Scientist: The starting design is a nanobody against RimM, a ribosome maturation factor from the Bacteroidota/Chlorobiota group. Both chains are numbered sequentially, without an antibody numbering scheme.

Target: MSNPSPSGFMSIGHIDRAHGLQGEVKVIWELPDPSVIHNQENLVVFLKNNRGDLYPLRVLSIRTENKRNSVLFFVTFDQIANRSQAEAIQHHRLFIDTHLYDDWTHSAPEKNNNYDGFTAFDENGKLIGTIVPTDTPSVQPLVQVATTKGSLLIPLVEPYLVEINTTEQTIQFSNVDNLLDL

Starting design: EVQLVESGGGLVEAGGSLRLSCVASGLVSSIDIMAWFRQVPGQEREFVSHINVKSGSTYYADSVKGRFTISRDNAKNAMYLQMNELKPDDTAVYYCAAFIFRIDSSGQLDVDVFWGQGTQVTVSS

The two are predicted to dock like this:
């Protein structure tokens, strides 16, 4: 069973694993635009203890490593100073206050824009599929695309969103090969 | 093992000030972080501010930054929230919280959380 968001908080990602020797962890952000993280001075995130209580961790540093199609994020926190402590928080979800989450996501296109029936293409012009109604609740701007391999949820934000053409009823995406292979 | 007692709430006119206090007792030398949260009935609990007890570093939610100041008196094991330029939107029950971080015998992080019973702040127009 998935670990639901606490009341008044929203999940923004999770810790993959400890990295290196000095308390750094790899974080997988589940945000439409992870670059908002760098704009936050003195960010505090929340984790759950074994009893489900929220506790704060202050982000001390964020380091990135660029890959061809993605950016890796390595984070240090106050109170997490060595590898043993970093390993102790592996696989835990990170939460922020719902009001802050709403502020971070308000620059996205209006949710509930109806693109049902639009045709989706990749950056090379290859057909991905047809946009269909989503049955997955989300506050993030995304669309469900019916592909030959099944349904795919694609965020309507950079780097995935390249162009929406309402006249042709098409949407062009990039970086979708990683989503299709998942 | 940690008891927290808030005080200093009350009724105040918009633009006014209040100072909340939270006195900790019990296993106080182990406290790593103390924080203020607030809750309006029917709404979700909201983070307000915290202080790292050992480093003195502070953090504030955007909604209160510049108006509220958290501080600590180590000798009294007390934490304070000075609330200035109060607005009706600041009306809530304010809760003190304390956090103790430790690695348990299995090598996992275990964070104990303790809450006070809350103090009402009401800001009238």
């Amino acid at each position: 069973m998935s670990n639901p968001s606490p009341s008044g908080f929203m999940s923004i990602g999770h810790i993959d694993r400890a990295h290196g020797l000095q308390g750094e962890v790899k974080v997988i952000w589940e945000l439409p635009d992870p670059s908002v993280i760098h704009n936050q001075e003195n960010l505090v995130v929340f984790l759950k203890n074994n009893r489900g209580d929220l506790y704060p961790l202050r982000v001390l540093s964020i380091r990135t490593e660029n890959k061809r199609n993605s950016v890796l994020f390595f984070v240090t926190f106050d109170q997490i100073a060595n590898r043993s402590q970093a390993e102790a928080i592996q696989h835990h979800r990170l939460f922020i206050d719902t009001h802050l989450y709403d502020d971070w996501t308000h620059s996205a296109p209006e949710k509930n824009n109806n693109y049902d029936g639009f045709t989706a293409f990749d950056e090379n012009g290859k057909l991905i599929g047809t946009i269909v109604p989503t049955d997955t609740p989300s506050v993030q701007p995304l669309v469900q695309v019916a592909t030959t391999k099944g349904s795919l949820l694609i965020p309507l934000v950079e780097p995935y969103l390249v162009e929406i053409n309402t006249t042709e009823q098409t949407i062009q995406f990039s970086n979708v090969d990683n989503l299709l292979d998942l | 093992e940690v008891q927290l007692v808030e005080s200093g709430g009350g009724l105040v006119e918009a633009g006014g000030s209040l100072r909340l206090s939270c006195v900790a007792s019990g296993l106080v030398s182990s406290i790593d972080i103390m924080a203020w949260f607030r809750q309006v009935p029917g709404q979700e609990r909201e983070f307000v501010s915290h202080i790292n007890v050992k480093s003195g570093s502070t953090y504030y939610a955007d909604s209160v930054k510049g108006r509220f100041t958290i501080s600590r008196d180590n000798a009294k094991n007390a934490m304070y929230l000075q609330m200035n330029e109060l607005k009706p939107d600041d009306t809530a029950v304010y809760y003190c919280a304390a956090f103790i971080f430790r690695i348990d015998s299995s090598g996992q992080l275990d964070v104990d959380v303790f809450w006070g019973q809350g103090t009402q702040v009401t800001v009238s127009s």

How does it sit?

Colleague: The structures and binding effects here all come from computation rather than measurement. The binder's CDR3 lies over the target's strand residues Y55 and P56, reaches helix residues A88 and I89, and forms salt bridges with loop residue R51. CDR2 meets the target's N42 to V44 and D78, while the binder's framework F37 and F47 rest against target F46. This design is our first reference.

Scientist: What does N52A in CDR2 do?

Colleague: It is predicted to leave the stability of the complex about the same, so the reference stays. Alanine cannot make the hydrogen bond from binder N52 to target D78. Binder E44 and Y59 also lose hydrogen bonds, to target S7, G8 and N42. These polar links seem dispensable here.

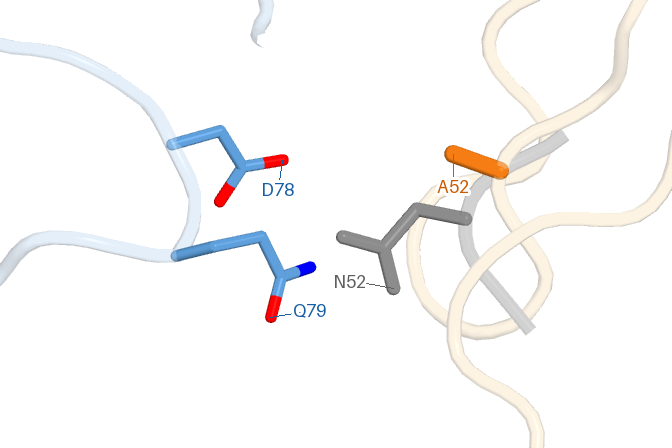
N52A near target D78 and Q79, with the old side chain in gray, the new one in orange and target residues in blue. The close-ups each come from a single predicted structure, whose polar contacts are dashed; a bond that most other predictions lack is treated as absent in the text.

Scientist: What about D32N, Y59R and F99M, one in each CDR?

Colleague: That mutant is predicted to destabilize the complex greatly, and has no reliable pose. In the reference, binder D32 grazes target Q79, Y59 lies against target N42, L43 and V44, and F99 covers target Y55 and P56. Replacing both aromatic rings with flexible chains may cost packing, but no substitution can be singled out.

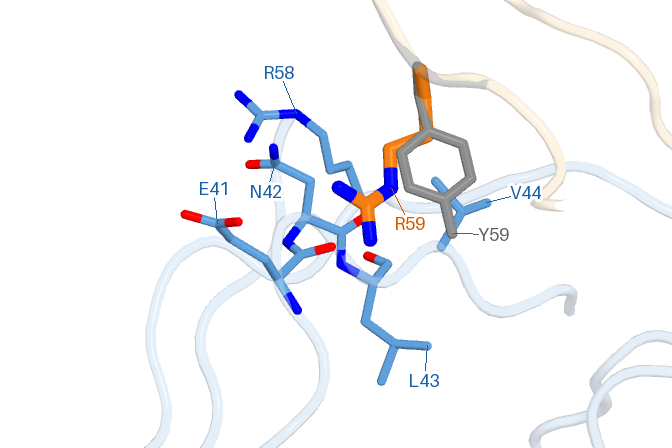
Y59R laid onto the reference pose, near target N42, L43 and V44.

Scientist: And G107T with V113K in CDR3?

Colleague: Strong destabilization is predicted, with no trustworthy placement of the binder. Its G107 originally brushes target A88, and V113 sits against target D53. Threonine could restrict a backbone that needs glycine's freedom. Lysine might seem a good partner for the aspartate, but the pair of substitutions shows no benefit.

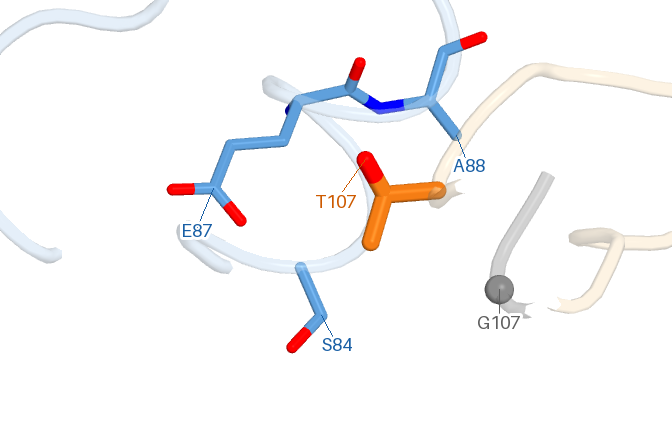
G107T laid onto the reference pose, near target S84, E87 and A88.

Scientist: How does V111I in CDR3 fare?

Colleague: It is predicted to destabilize the complex severely. Binder V111 hydrogen bonds through its backbone to target N49 and R51, with its side chain against target Y55. Isoleucine adds only one carbon, yet leaves the pose uncertain. Perhaps extra bulk pushes the backbone away from its partners.

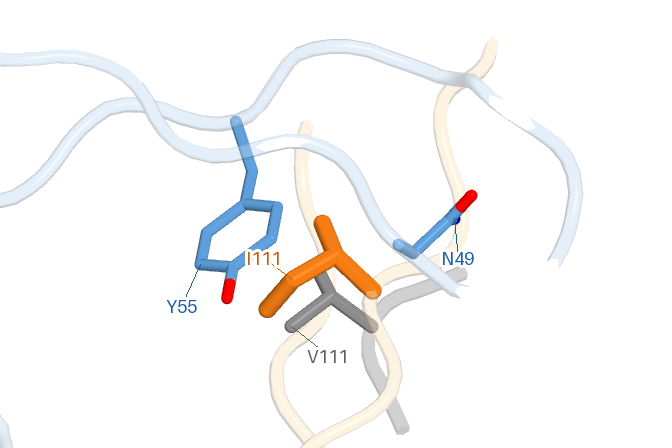
V111I beside target N49 and Y55.

Scientist: Suppose we combine I33M in CDR1 with L109W in CDR3?

Colleague: The prediction is a much less stable complex, without a dependable pose. Binder I33 normally touches target P56, while L109 fits among target Y55, A88 and I89. Tryptophan may be too large for that space, though methionine could also contribute.

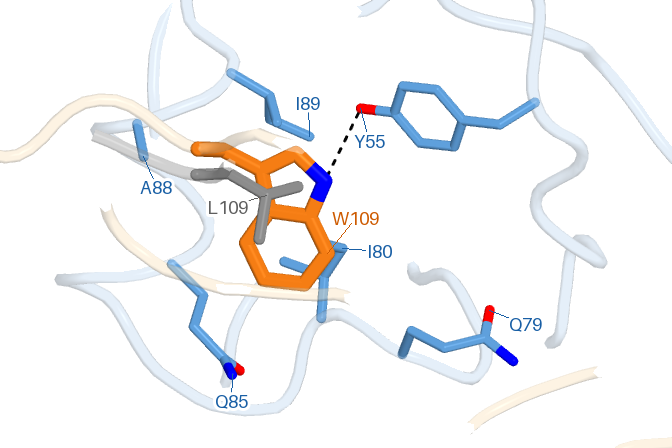
L109W near target Y55, Q85, A88 and I89.

Scientist: What happens with F101H and L109F, both in CDR3?

Colleague: Together they are predicted to destabilize the complex sharply, and no clear pose emerges. In the reference, binder F101 nestles against target Y55, L57 and Q79, and L109 shares that tyrosine. A more polar ring at one position and a bulkier residue at the other could upset this shared packing.

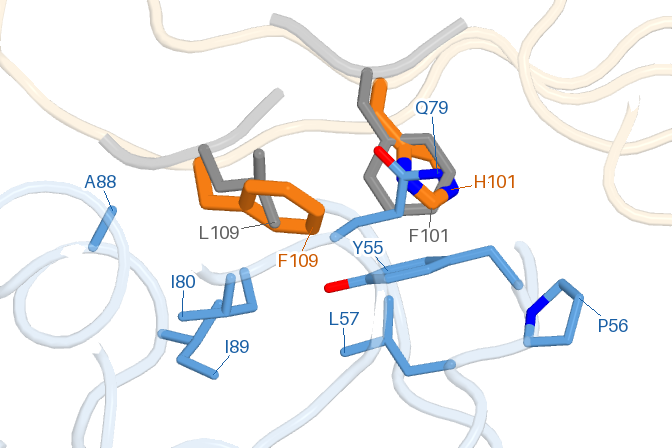
L109F and F101H near target Y55, L57, Q79 and I89.

Scientist: And D32S in CDR1 with F101L?

Colleague: A large loss of stability is predicted, leaving the pose unresolved. Binder D32 has only a glancing contact with target Q79 to lose. Leucine keeps position 101 hydrophobic but lacks the flat ring that meets target Y55, making it the likelier cause, though it is not isolated.

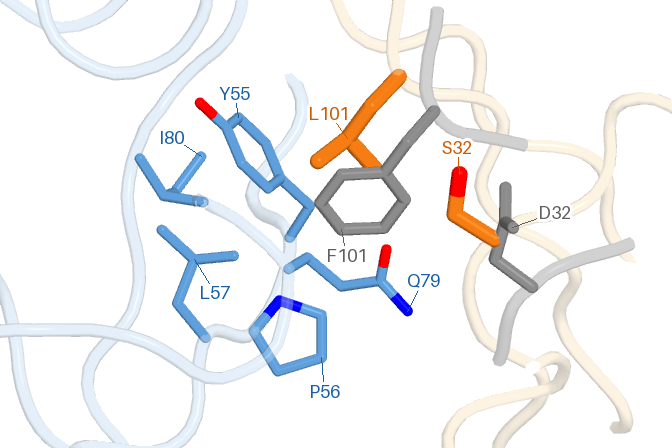
F101L and D32S near target Y55, L57 and Q79.

Scientist: What about S55T in CDR2 with Q108G in CDR3?

Colleague: This pair is predicted to stabilize the complex, and becomes the reference. Binder position 55 makes no lasting contact either way, position 108 still just brushes target A88, and binder E44 loses its hydrogen bond to target S7. The contacts do not explain the gain. Glycine might let the loop settle more easily.

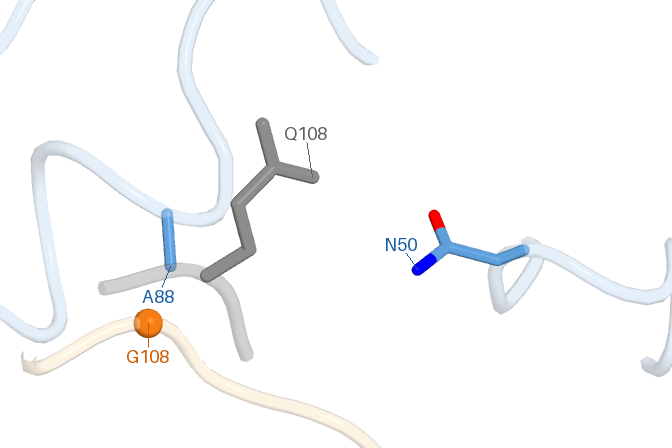
Q108G near target N50 and A88.

Scientist: From there, what do F99I and I103S in CDR3 do?

Colleague: They are predicted to destabilize the complex markedly, and the binder sits differently. Its position 99 gives up target Y55 and P56, while position 103 trades packing on target Q85 for a faint touch on A88. The branched isoleucine may be a poor stand-in for a flat ring, but serine's share is unknown.

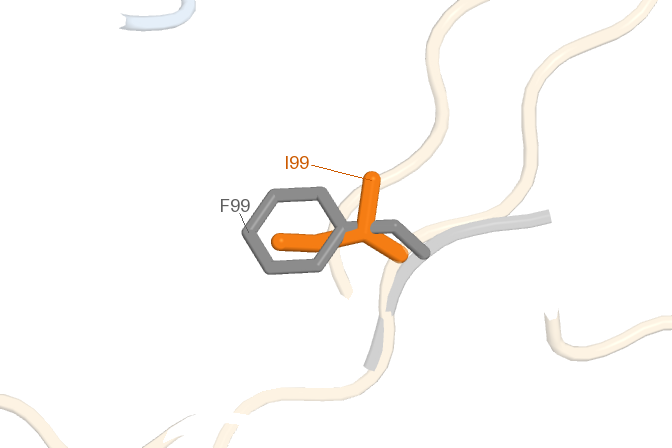
F99I with the old binder laid onto the new pose, and no target residue close enough to draw.

Scientist: And Y59F, F99I and F101L together?

Colleague: The complex is predicted to be far less stable, with no convincing pose. Binder Y59, which lies along target N42 to V44, loses only its hydroxyl. The other substitutions remove both phenylalanine rings from target Y55, which plausibly matters more.

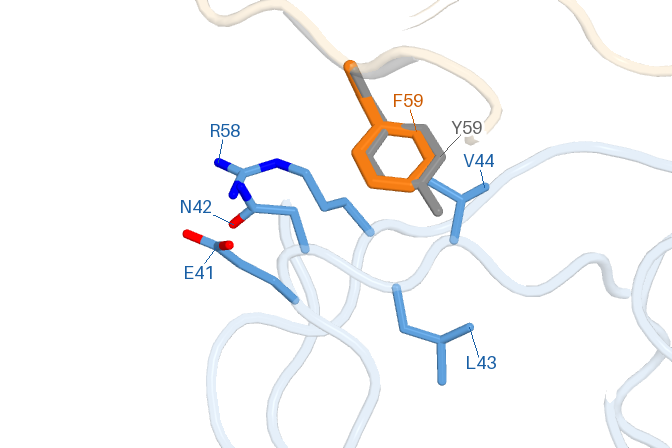
Y59F laid onto the reference pose, near target N42, L43 and V44.

Scientist: What of F101N, G108F and D110T, all in CDR3?

Colleague: This mutant is predicted to destabilize the complex, and adopts another pose. Binder N101 leaves the target Y55 patch and skims A88 and I89. Binder F108 lands on target V44, P56, L57 and R58, while T110 meets target Q79 in place of the salt bridge to R51. The new packing apparently cannot repay what is lost.

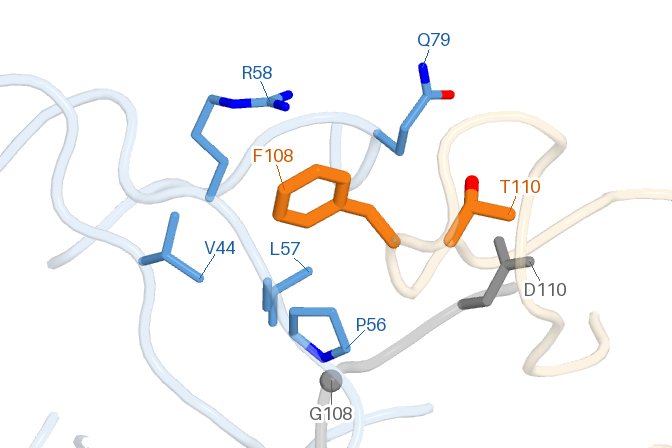
G108F and D110T near target V44, P56, L57, R58 and Q79, with the old binder laid onto the new pose.

Scientist: How about I103T alone?

Colleague: It is predicted to stabilize the complex, so we carry it forward. Binder I103 leans on target Q85, whereas threonine makes no persistent contact. Losing a contact does not explain a gain, though a smaller, more polar residue may suit this spot beside a glutamine.

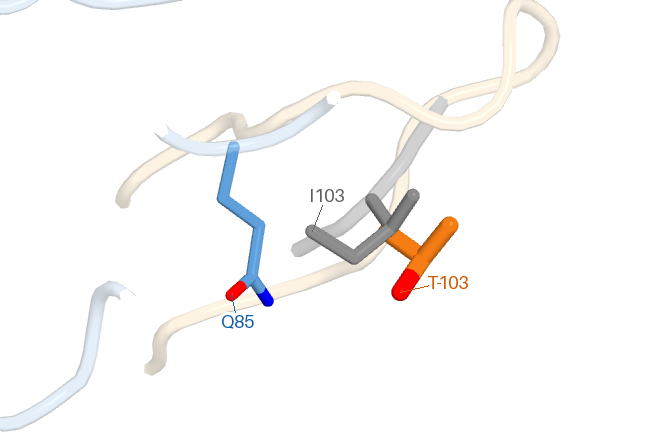
I103T beside target Q85.

Scientist: And I33E in CDR1?

Colleague: A more stable complex is predicted, and this is the new reference. Binder position 33 exchanges packing on target P56 for a hydrogen bond to target Q79, and binder Y59 gains contact with target L43. The glutamate also approaches the like charge of target D78, but the gains seem to outweigh that repulsion.

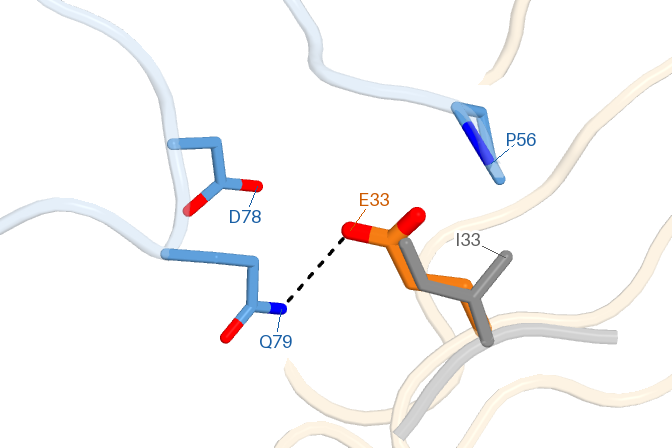
I33E near target P56, D78 and Q79.

Scientist: What does V111L do?

Colleague: It is predicted to destabilize the complex heavily, and the pose becomes unreliable. Like isoleucine, leucine is a carbon larger than valine, though it branches differently. Both results suggest little spare room where this residue meets target Y55 and its backbone binds target N49 and R51.

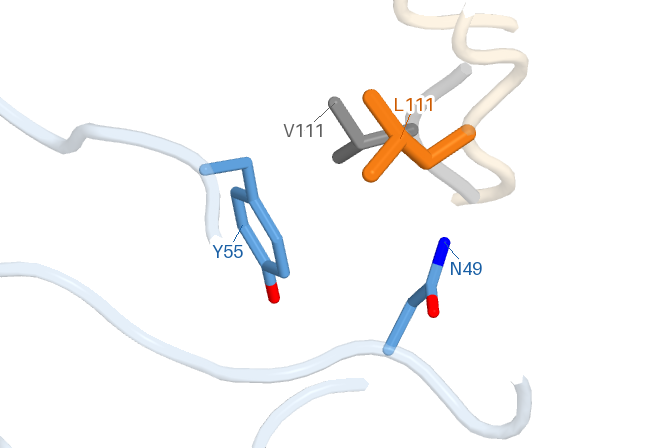
V111L beside target N49 and Y55.

Scientist: What about F101Q by itself?

Colleague: Substantial destabilization is predicted. The binder's glutamine keeps contact with target Q79 but loses Y55 and L57, which a polar amide is poorly suited to cover. Binder E33 is no longer close to target D78, but any relief is evidently insufficient.

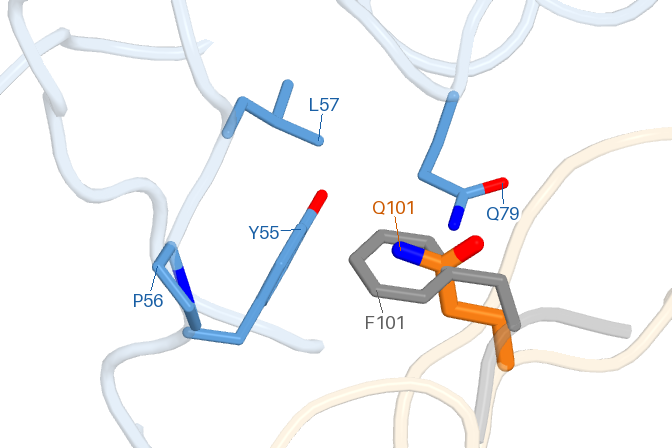
F101Q near target Y55, P56, L57 and Q79.

Scientist: And F101I?

Colleague: That is also predicted to destabilize the complex greatly. Isoleucine likewise retains only target Q79, even though binder L109 picks up contact with target Y55. Hydrophobicity alone seems inadequate, so the reach and flat shape of phenylalanine probably matter.

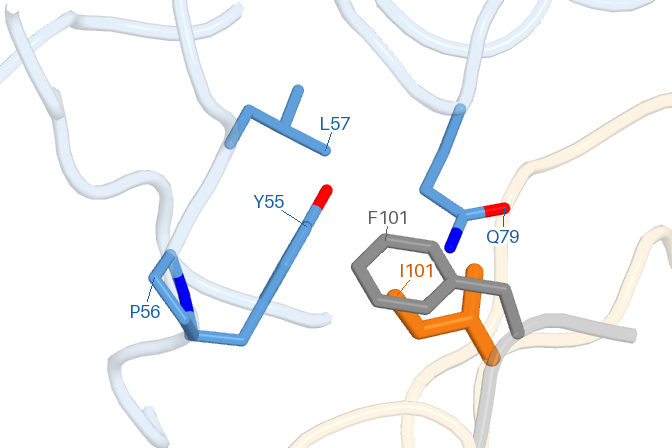
F101I near target Y55, P56, L57 and Q79.

Scientist: What comes of V53L and Y59W in CDR2, with S105P in CDR3?

Colleague: They are predicted to stabilize the complex, and all enter the reference. Binder W59 keeps target V44 but not N42 or L43, and binder F47 now joins it on V44. Binder E44 loses its packing on target S7 and hydrogen bond to G8. Positions 53 and 105 make no stable target contact before or after. Better aromatic cover of the valine could help, as could proline stiffening CDR3, but their effects cannot be separated.

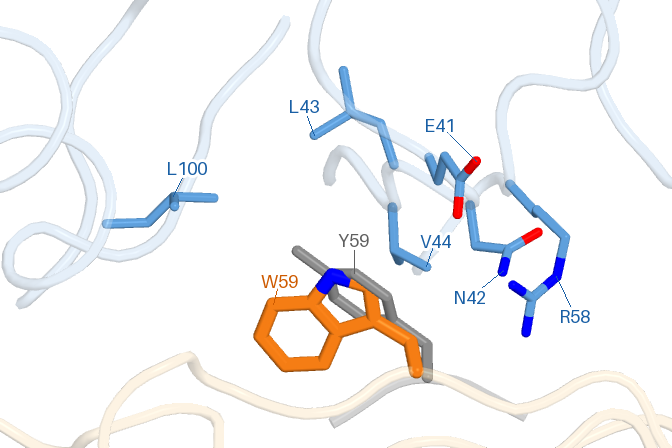
Y59W near target N42, L43, V44 and R58.

Scientist: And E33Q, F99S and D110E?

Colleague: The combination is predicted to destabilize the complex, so the reference stands. Binder Q33 leaves target Q79 and D78 to rest on P56 and hydrogen bond to its backbone. Binder S99 hardly reaches target Y55 and P56, and the longer E110 loses the salt bridge to target R51 despite keeping its charge. Elsewhere, binder W59 gains a hydrogen bond to the target N42 backbone, S57 leaves target R58, and R102 moves away from the like charge of target R51. The lost ring and salt bridge may outweigh the gains.

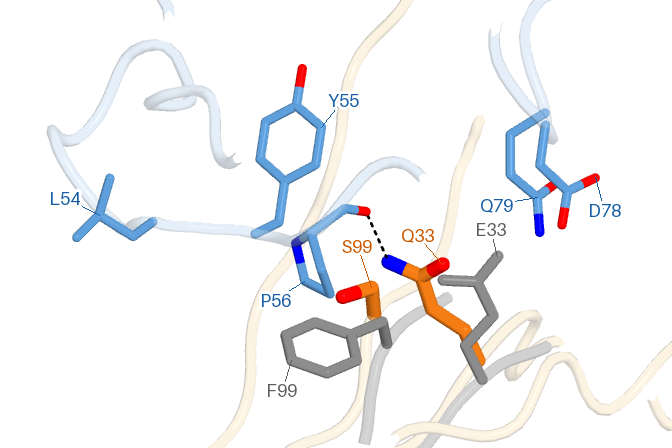
E33Q and F99S near target Y55, P56, D78 and Q79.

Scientist: Which design is best overall?

Colleague: The one carrying I33E, V53L, S55T, Y59W, I103T, S105P and Q108G. It is predicted to stabilize the complex greatly relative to the start, with a confidently modelled interface.

Final design: EVQLVESGGGLVEAGGSLRLSCVASGLVSSIDEMAWFRQVPGQEREFVSHINLKTGSTWYADSVKGRFTISRDNAKNAMYLQMNELKPDDTAVYYCAAFIFRTDPSGGLDVDVFWGQGTQVTVSS

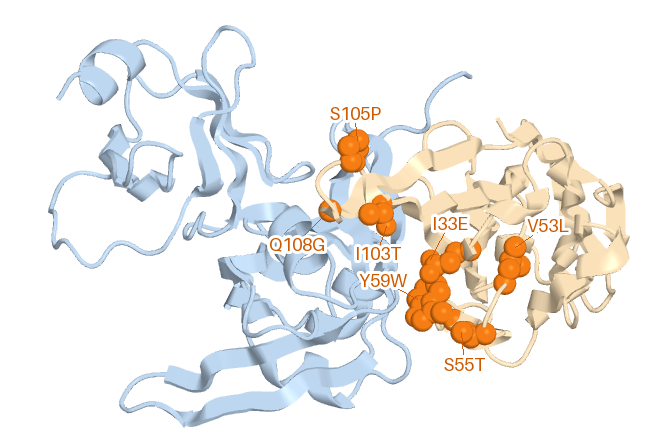
The whole final complex, with the target in pale blue, the binder in pale orange and side chains that differ from the start as orange spheres.

Scientist: So what does this target want from a binder?

Colleague: The predictions favor a CDR3 fitted closely around target Y55, with phenylalanine at binder position 101 and valine at 111, whose backbone pairs with target N49 and R51. Single substitutions support those choices most clearly. With less certainty, they favor keeping binder F99 on target Y55 and P56, leucine at 109, and the aspartates at 110 and 112 that pair with target R51.

Around that core, they favor binder aromatics F37, F47 and W59 over target V44 and F46, glutamate at binder position 33 to hydrogen bond with target Q79, and threonine at binder position 103. Avoid enlarging binder V111 or replacing the F101 ring with a polar or aliphatic side chain, and be wary of removing the ring at 99 or adding bulk at 109.